Biochemist: The target is a DUF2195 domain-containing protein from Gammaproteobacteria, possibly just one domain of it: MAVLKYSLLLLSLIPVYSQAITSKEIVIENKLSSCINIKASEIFYVDGMPILEVSNQIIKPSSECGCRSLISEYSSNLVMDGYESRLLTAKLIFEGEKSKFPLATSNKIIGDYSVLIKIYCALPD

The starting design is a 94-residue minibinder: DDDDDDDKKEIARLLKSILEFAEKSGSASVIQVLLDEIKKAAKNKKIRKEVKKQLKAIVKFIKENDDDPNQQSIVISLLQQLVNLLRQKLLSSS

The two are predicted to dock like this:
């Protein structure tokens, strides 16, 4: 049982490494990289809620990267033994030099597992 | 249990605080639906402390990020995640 879980965990990490990897514990998959450069800065906590602070460099509006609007979206995904579990999504407008991405409502949900942040065009309402 | 009554009172206070935020930000209808689901789930004694804890974190996020242009969207997403987690816990406990 434990050996199988460790093997599945290792396999689940391989697809994440096929993207832009910034750290072992937080991975950012940025599909808007031609418009917005994003670097993980730090994780801080609000009453046990983990929040990733990133630095942004806005090159051009997201509407010039194939998005229908200036609105982007991020999702926070937990990478577990052989699968991903989506934690939350939120629509964003990238402004200024920093953004904050809550990862989950509580750090207990994340534990010691890796988090995959995906950034992409927001879907139409 | 006296702890249960204190948790219920605190949850009511936290829900009211989030609703006040929703009214100021123009998102009252969406957020009210989510708060009603959380209030209903909090009637379950087994999960009430966890509901209180996560609502406290959300209220603190609201207070500390008043100048974030994405505050409203993020708060809605946090509430939706909490609703989803509570639905899963109630199904697995039955």
């Amino acid at each position: 049982m434990a050996v199988l879980k460790y093997s599945l965990l290792l396999l689940s990490l391989i697809p994440v490494y096929s993207q832009a990897i910034t750290s072992k514990e937080i991975v950012i998959e940025n599909k808007l990289s031609s418009c917005i450069n994003i670097k993980a800065s730090e994780i801080f906590y609000v009453d046990g809620m983990p929040i990733l602070e990133v630095s942004n460099q806005i090159i051009k509006p997201s509407s010039e990267c194939g998005c229908r609007s200036l609105i982007s979206e991020y999702s926070s995904n937990l990478v577990m033994d052989g699968y991903e579990s989506r934690l939350l999504t939120a629509k964003l407008i990238f402004e200024g030099e920093k953004s904050k991405f809550p990862l989950a409502t509580s750090n207990k949900i994340i534990g010691d597992y890796s988090v995959l942040i995906k950034i992409y065009c927001a879907l139409p309402d | 249990d006296d702890d249960d009554d204190d948790d219920k009172k605190e949850i009511a206070r936290l829900l009211k605080s989030i609703l006040e935020f929703a009214e100021k930000s123009g998102s009252a209808s969406v957020i009210q639906v989510l708060l009603d689901e959380i209030k209903k789930a909090a009637k379950n004694k087994k999960i009430r402390k966890e509901v209180k804890k996560q609502l406290k974190a959300i209220v603190k996020f609201i207070k500390e990020n008043d100048d974030d242009p994405n505050q409203q969207s993020i708060v809605i997403s946090l509430l939706q995640q909490l609703v989803n987690l509570l639905r899963q816990k109630l199904l697995s406990s039955s």

Where do they meet?

Structural biologist: Binder helices 3 and 4 lie against the target's strands, around M49, L87 to L92 and P102, and reach its loop residue T105 and helical residues K108 and I109. Every complex here is a model, so the binding outcomes are predicted rather than measured.

Biochemist: Take the starting design as the parent sequence. What does Q54V+Q81H do to the binder?

Structural biologist: Q54, in helix 3, hydrogen-bonds to target T105. Q81, in helix 4, bonds to that threonine's side chain and backbone and touches target L87 and A104. The pair is predicted to be harmless, with no gain, so the parent stays. Both new residues touch T105 without bonding to it, but H81 bonds to the target's L87 backbone, which may compensate.

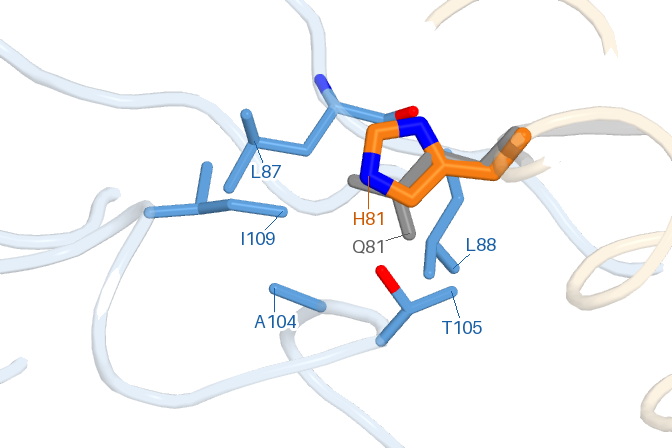
Q81H near target L87, A104 and T105, with the old side chain gray, the new one orange and target residues blue. Dashes in these pictures mark polar contacts in a single prediction; some don't hold up in repeat predictions, and the text doesn't count them.

Biochemist: What about S77N+L78T, both in helix 4?

Structural biologist: S77 bonds to the backbone of target T89 and touches A90, while L78 rests against target M49 and T105. This mutant underperforms badly in silico. It has no reliable placement, so I can only suspect that threonine is too short and polar to replace leucine, or that asparagine crowds the strand.

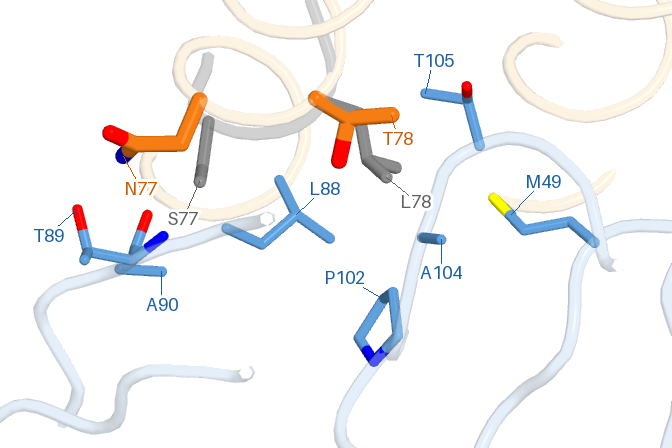
L78T and S77N with target M49, T89, A90 and T105.

Biochemist: And N70W+Q81S?

Structural biologist: N70, in helix 4, touches target L92 and bonds to the I93 backbone; Q81 supplies bonds to target T105. The mutations are predicted to destabilize the complex severely. W70 keeps only the L92 contact, and S81 has just a bond to the target's L87 backbone. Giving up polar anchors at both ends of the helix probably costs too much.

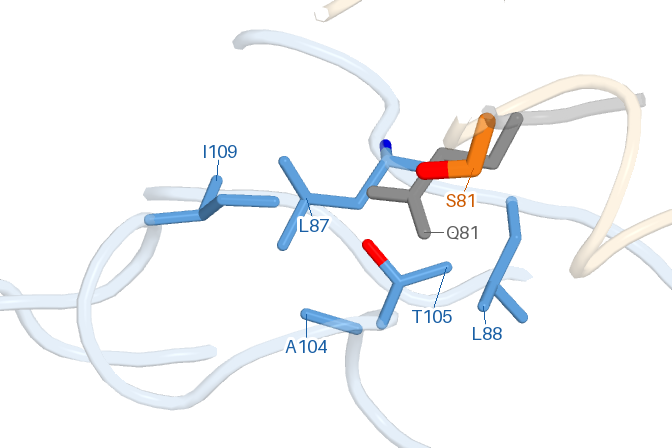
Q81S beside target L87, A104 and T105.

Biochemist: How does I58M+L78Q fare?

Structural biologist: I58, in helix 3, only grazes target M49, which L78 contacts along with T105. The combination is computed to be highly unfavorable. The model cannot settle on a binding arrangement. A polar amide would plausibly suit leucine's greasy surroundings poorly, though M58 may share the blame.

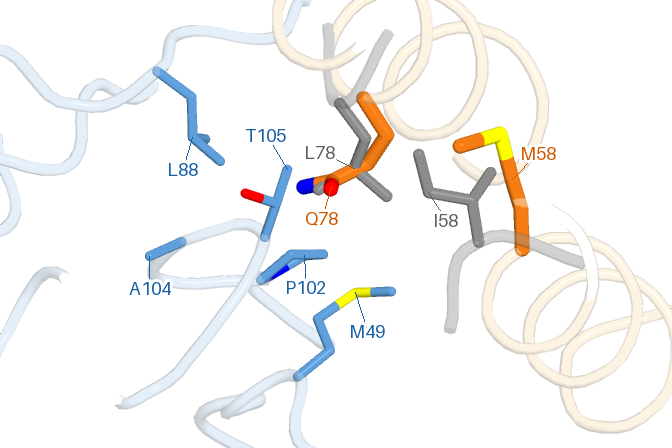
L78Q and I58M near target M49, P102 and T105.

Biochemist: Suppose the mutations are N70D+L78V.

Structural biologist: N70 holds the target's I93 backbone, and L78 lies against target M49 and T105. The result is predicted to be very harmful. D70 retains the backbone bond, but V78 leaves M49, touching target L88, P102 and T105. Binder I74 gains contacts with target Y74 and A90, while binder N65 loses its bond to target K100. The shorter side chain may reseat the helix, though the new charge could also matter.

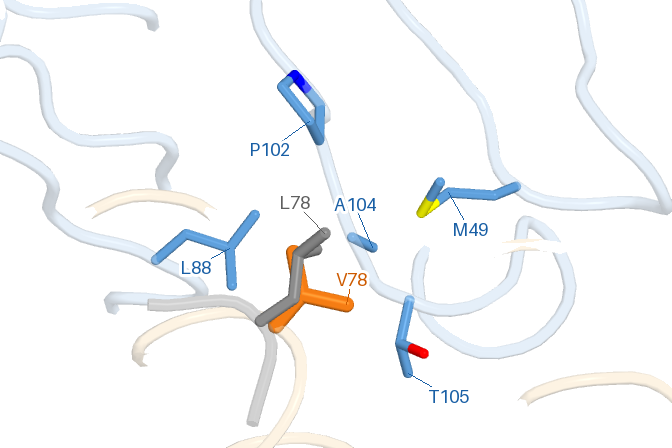
L78V among target M49, L88, P102 and T105.

Biochemist: What happens with K53Q+L85V?

Structural biologist: K53, in helix 3, sits near another positive charge, target K108. L85, in helix 4, touches target I109. This mutant outperforms the parent in silico and becomes the new parent sequence. Q53 just brushes target D47, and V85 preserves the I109 contact. Relief of charge repulsion is a likely explanation, but neither mutation appears alone.

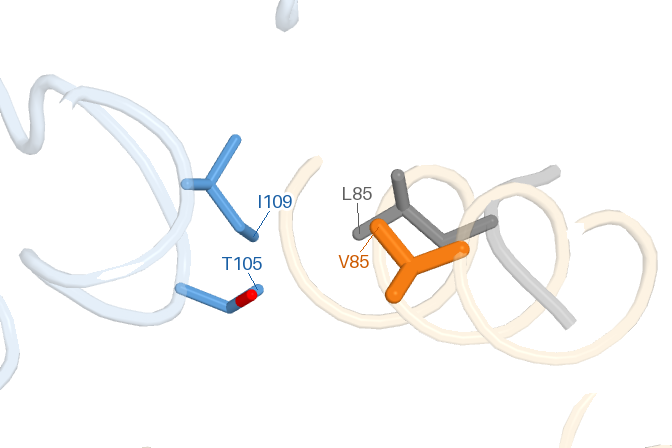
L85V next to target T105 and I109.

Biochemist: On that parent, what does N65D+I74M do?

Structural biologist: N65, in the loop between the two helices, hydrogen-bonds to target K100, and I74, in helix 4, meets target P102. The change is computed to be neutral and is not carried forward. D65 forms a salt bridge with K100, and M74 still meets P102. Each seems to do its predecessor's job, and an exposed salt bridge often adds little.

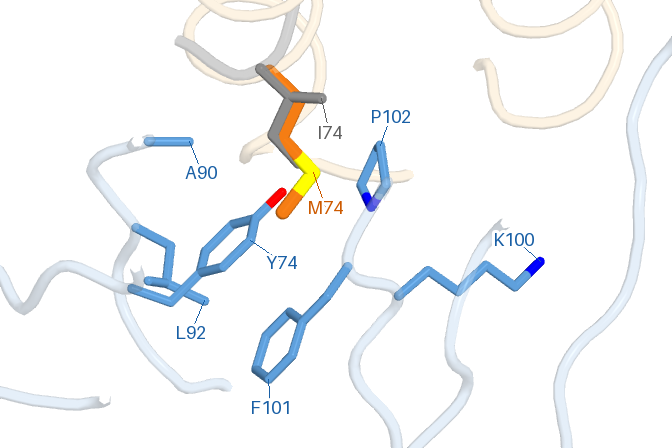
I74M with target A90, L92 and P102.

Biochemist: And S73E+Q81W?

Structural biologist: S73, in helix 4, bonds to the backbone of target K91. Q81 fits against target L87, A104 and T105, bonding to the T105 backbone. The pair is predicted to be strongly destabilizing to the complex. No dependable binding geometry emerges. Both replacements are larger, so they may keep the helix from approaching the target's main chain.

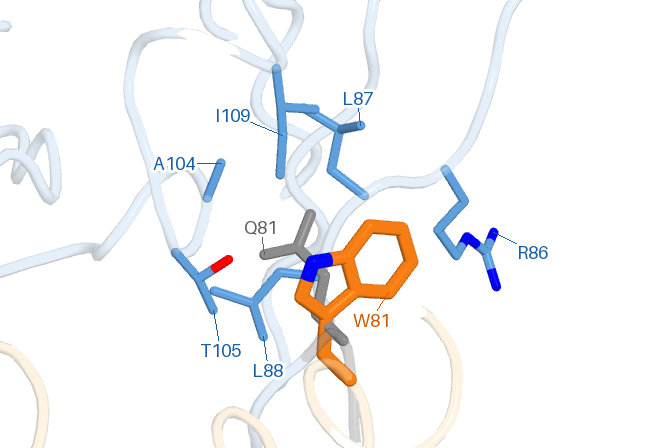
Q81W near target L87, A104, T105 and I109.

Biochemist: What about Q54T+F61W, in helix 3?

Structural biologist: Q54 bonds to target T105 and touches S106, while F61 covers target M49, I51 and P102. These mutations are predicted to be harmless but no improvement, leaving the parent in place. T54 touches T105 without the bond. W61 keeps all three contacts and adds target K100, suggesting this hydrophobic patch has room for a larger ring.

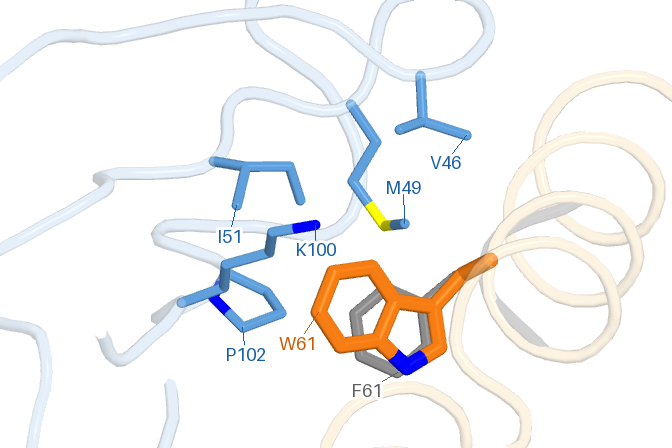
F61W with target M49, I51, K100 and P102.

Biochemist: How does S73F+L78F come out?

Structural biologist: S73 has its bond to the target's K91 backbone, and in this parent L78 nestles among target M49, P102 and T105. The mutant underperforms by a wide margin in silico. Its position on the target is uncertain. Phenylalanine cannot make serine's bond, and either ring might be too bulky.

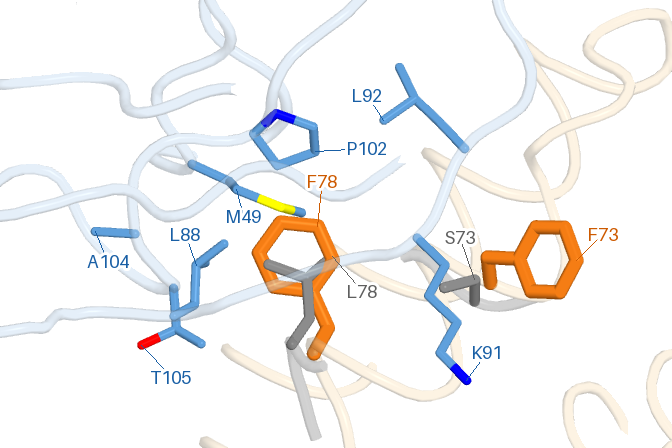
L78F and S73F with target M49, K91, P102 and T105.

Biochemist: And I58G+L78V?

Structural biologist: I58 has only its glancing contact with target M49; L78 touches target M49, P102 and T105. The outcome is computed to be very unfavorable. G58 makes no consistent contact, and V78 loses T105. Binder Q54, A57 and Q81 also lose contact with target S106, M49 and A104, respectively. Valine probably underfills the space, and glycine may loosen helix 3.

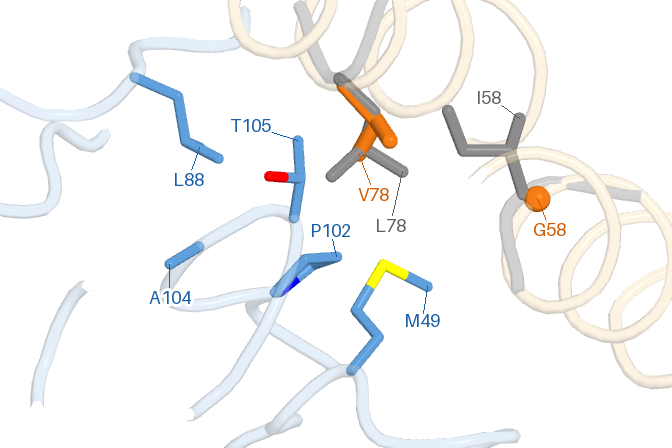
L78V and I58G near target M49, P102 and T105.

Biochemist: What does F61I+S73K give?

Structural biologist: F61 spans target M49, I51 and P102, and S73 bonds to the target's K91 backbone. This pair is predicted to be markedly harmful. The model finds no convincing way to dock it. Isoleucine may cover too little of the patch, while lysine would bring a long, positive side chain close to K91.

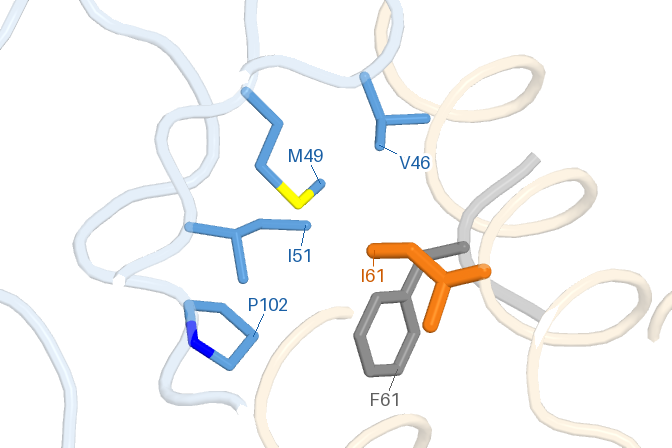
F61I beside target V46, M49, I51 and P102.

Biochemist: How about K56R+K60R?

Structural biologist: Both are in helix 3. K56 skims target D47, while K60 forms a salt bridge with it and touches target V46. The mutant performs about as well as the parent in silico, so the parent stands. R56 makes fuller contact with D47, and R60 repeats the lysine's interactions. Either positive side chain appears adequate here.

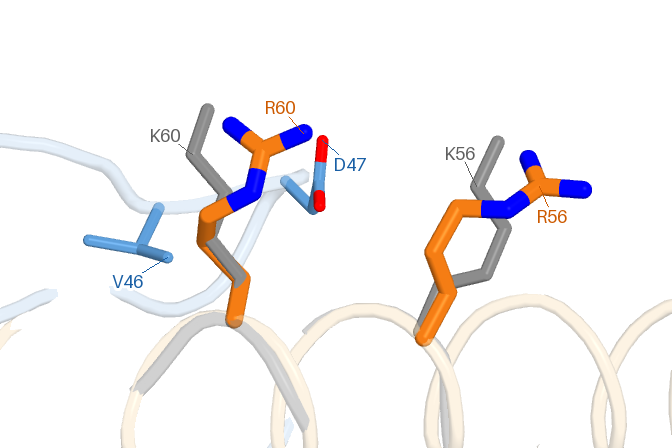
K60R and K56R near target V46 and D47.

Biochemist: What is the effect of S77G+Q81N?

Structural biologist: S77 bonds to the target's T89 backbone. Q81 touches target L87, A104 and T105 and bonds to the T105 backbone. Together the mutations are predicted to stabilize the complex, and this becomes the parent sequence. G77 only lightly meets target L88 and T89, but N81 bonds to the backbones of both L87 and T105, plus the T105 side chain. The shorter amide seems well placed to bridge them, and glycine may allow a closer approach; their contributions cannot be separated.

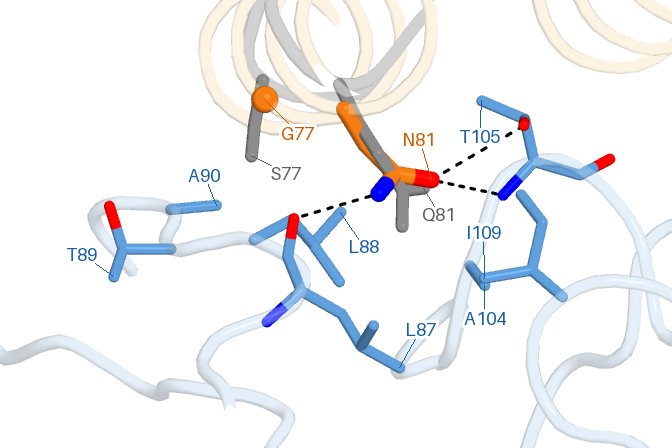
Q81N and S77G with target L87, L88, T89 and T105.

Biochemist: From there, what does L78Y+V85D do?

Structural biologist: L78 now contacts target M49, L88, P102 and T105, and V85 touches target I109. The mutant is computed to be far less favorable. Y78 bonds to the T105 backbone but loses L88 and P102, and D85 abandons I109. Binder Q54, F61 and S73 also lose packing against target S106, P102 and K91, respectively. One new bond apparently cannot repay so much lost contact.

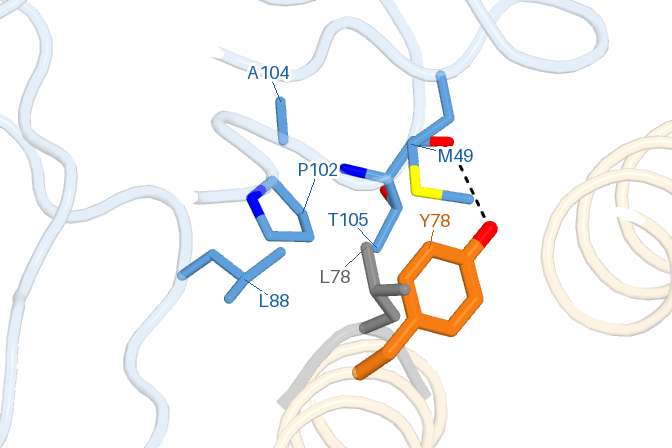
L78Y among target M49, L88, P102 and T105.

Biochemist: And A57W+L78Y?

Structural biologist: A57, in helix 3, sits against target D47 and M49, and L78 contacts target M49, L88, P102 and T105. The pair is predicted to destabilize the complex greatly. There is no trustworthy bound structure, but two large rings around M49 could well force the surfaces apart.

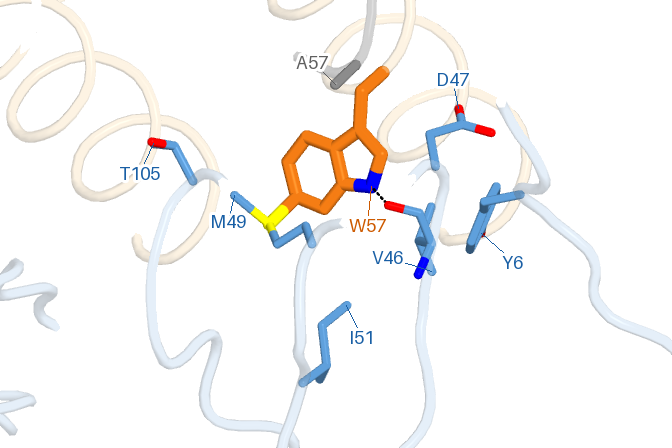
A57W near target V46, D47 and M49.

Biochemist: Which design is best overall?

Structural biologist: The one carrying K53Q+S77G+Q81N+L85V, which outperforms the start in silico and has a confidently modeled interface: DDDDDDDKKEIARLLKSILEFAEKSGSASVIQVLLDEIKKAAKNKKIRKEVKQQLKAIVKFIKENDDDPNQQSIVIGLLQNLVNVLRQKLLSSS

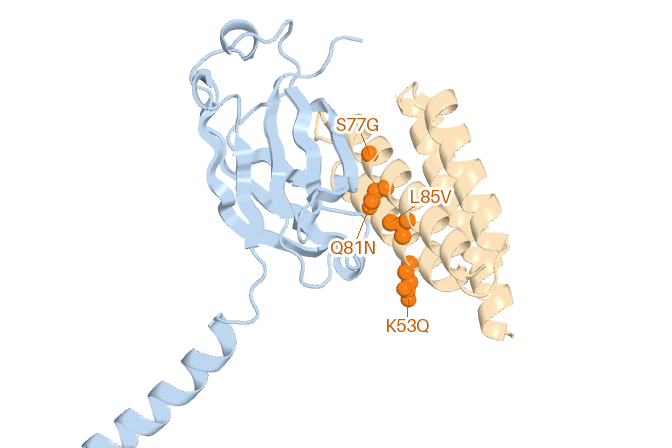
The whole final complex, with the target pale blue, the binder pale orange and side chains that differ from the start as orange spheres.

Biochemist: So what does this target want from a binder?

Structural biologist: The predictions favor a snug hydrophobic center: leucine at binder position 78 against target M49, L88, P102 and T105, an aromatic ring at 61 over M49, I51 and P102, and isoleucine or methionine at 74. Small A57 and a hydrophobic residue at 85, facing target I109, complete the packing.

Around that, they favor compact polar groups that reach the target's backbone: binder N70 to I93, S73 to K91, and N81, alongside G77, to L87 and T105. At the rim, lysine or arginine at 60 suits target D47, asparagine or aspartate at 65 suits target K100, and position 54 tolerates some variety.

They argue against positive charge at binder position 53, near target K108, large residues at 73, tryptophan at 57 or 81, and above all replacing L78, where smaller, polar and aromatic substitutes all fare much worse. Since the mutations come in pairs, each single-position preference remains an inference.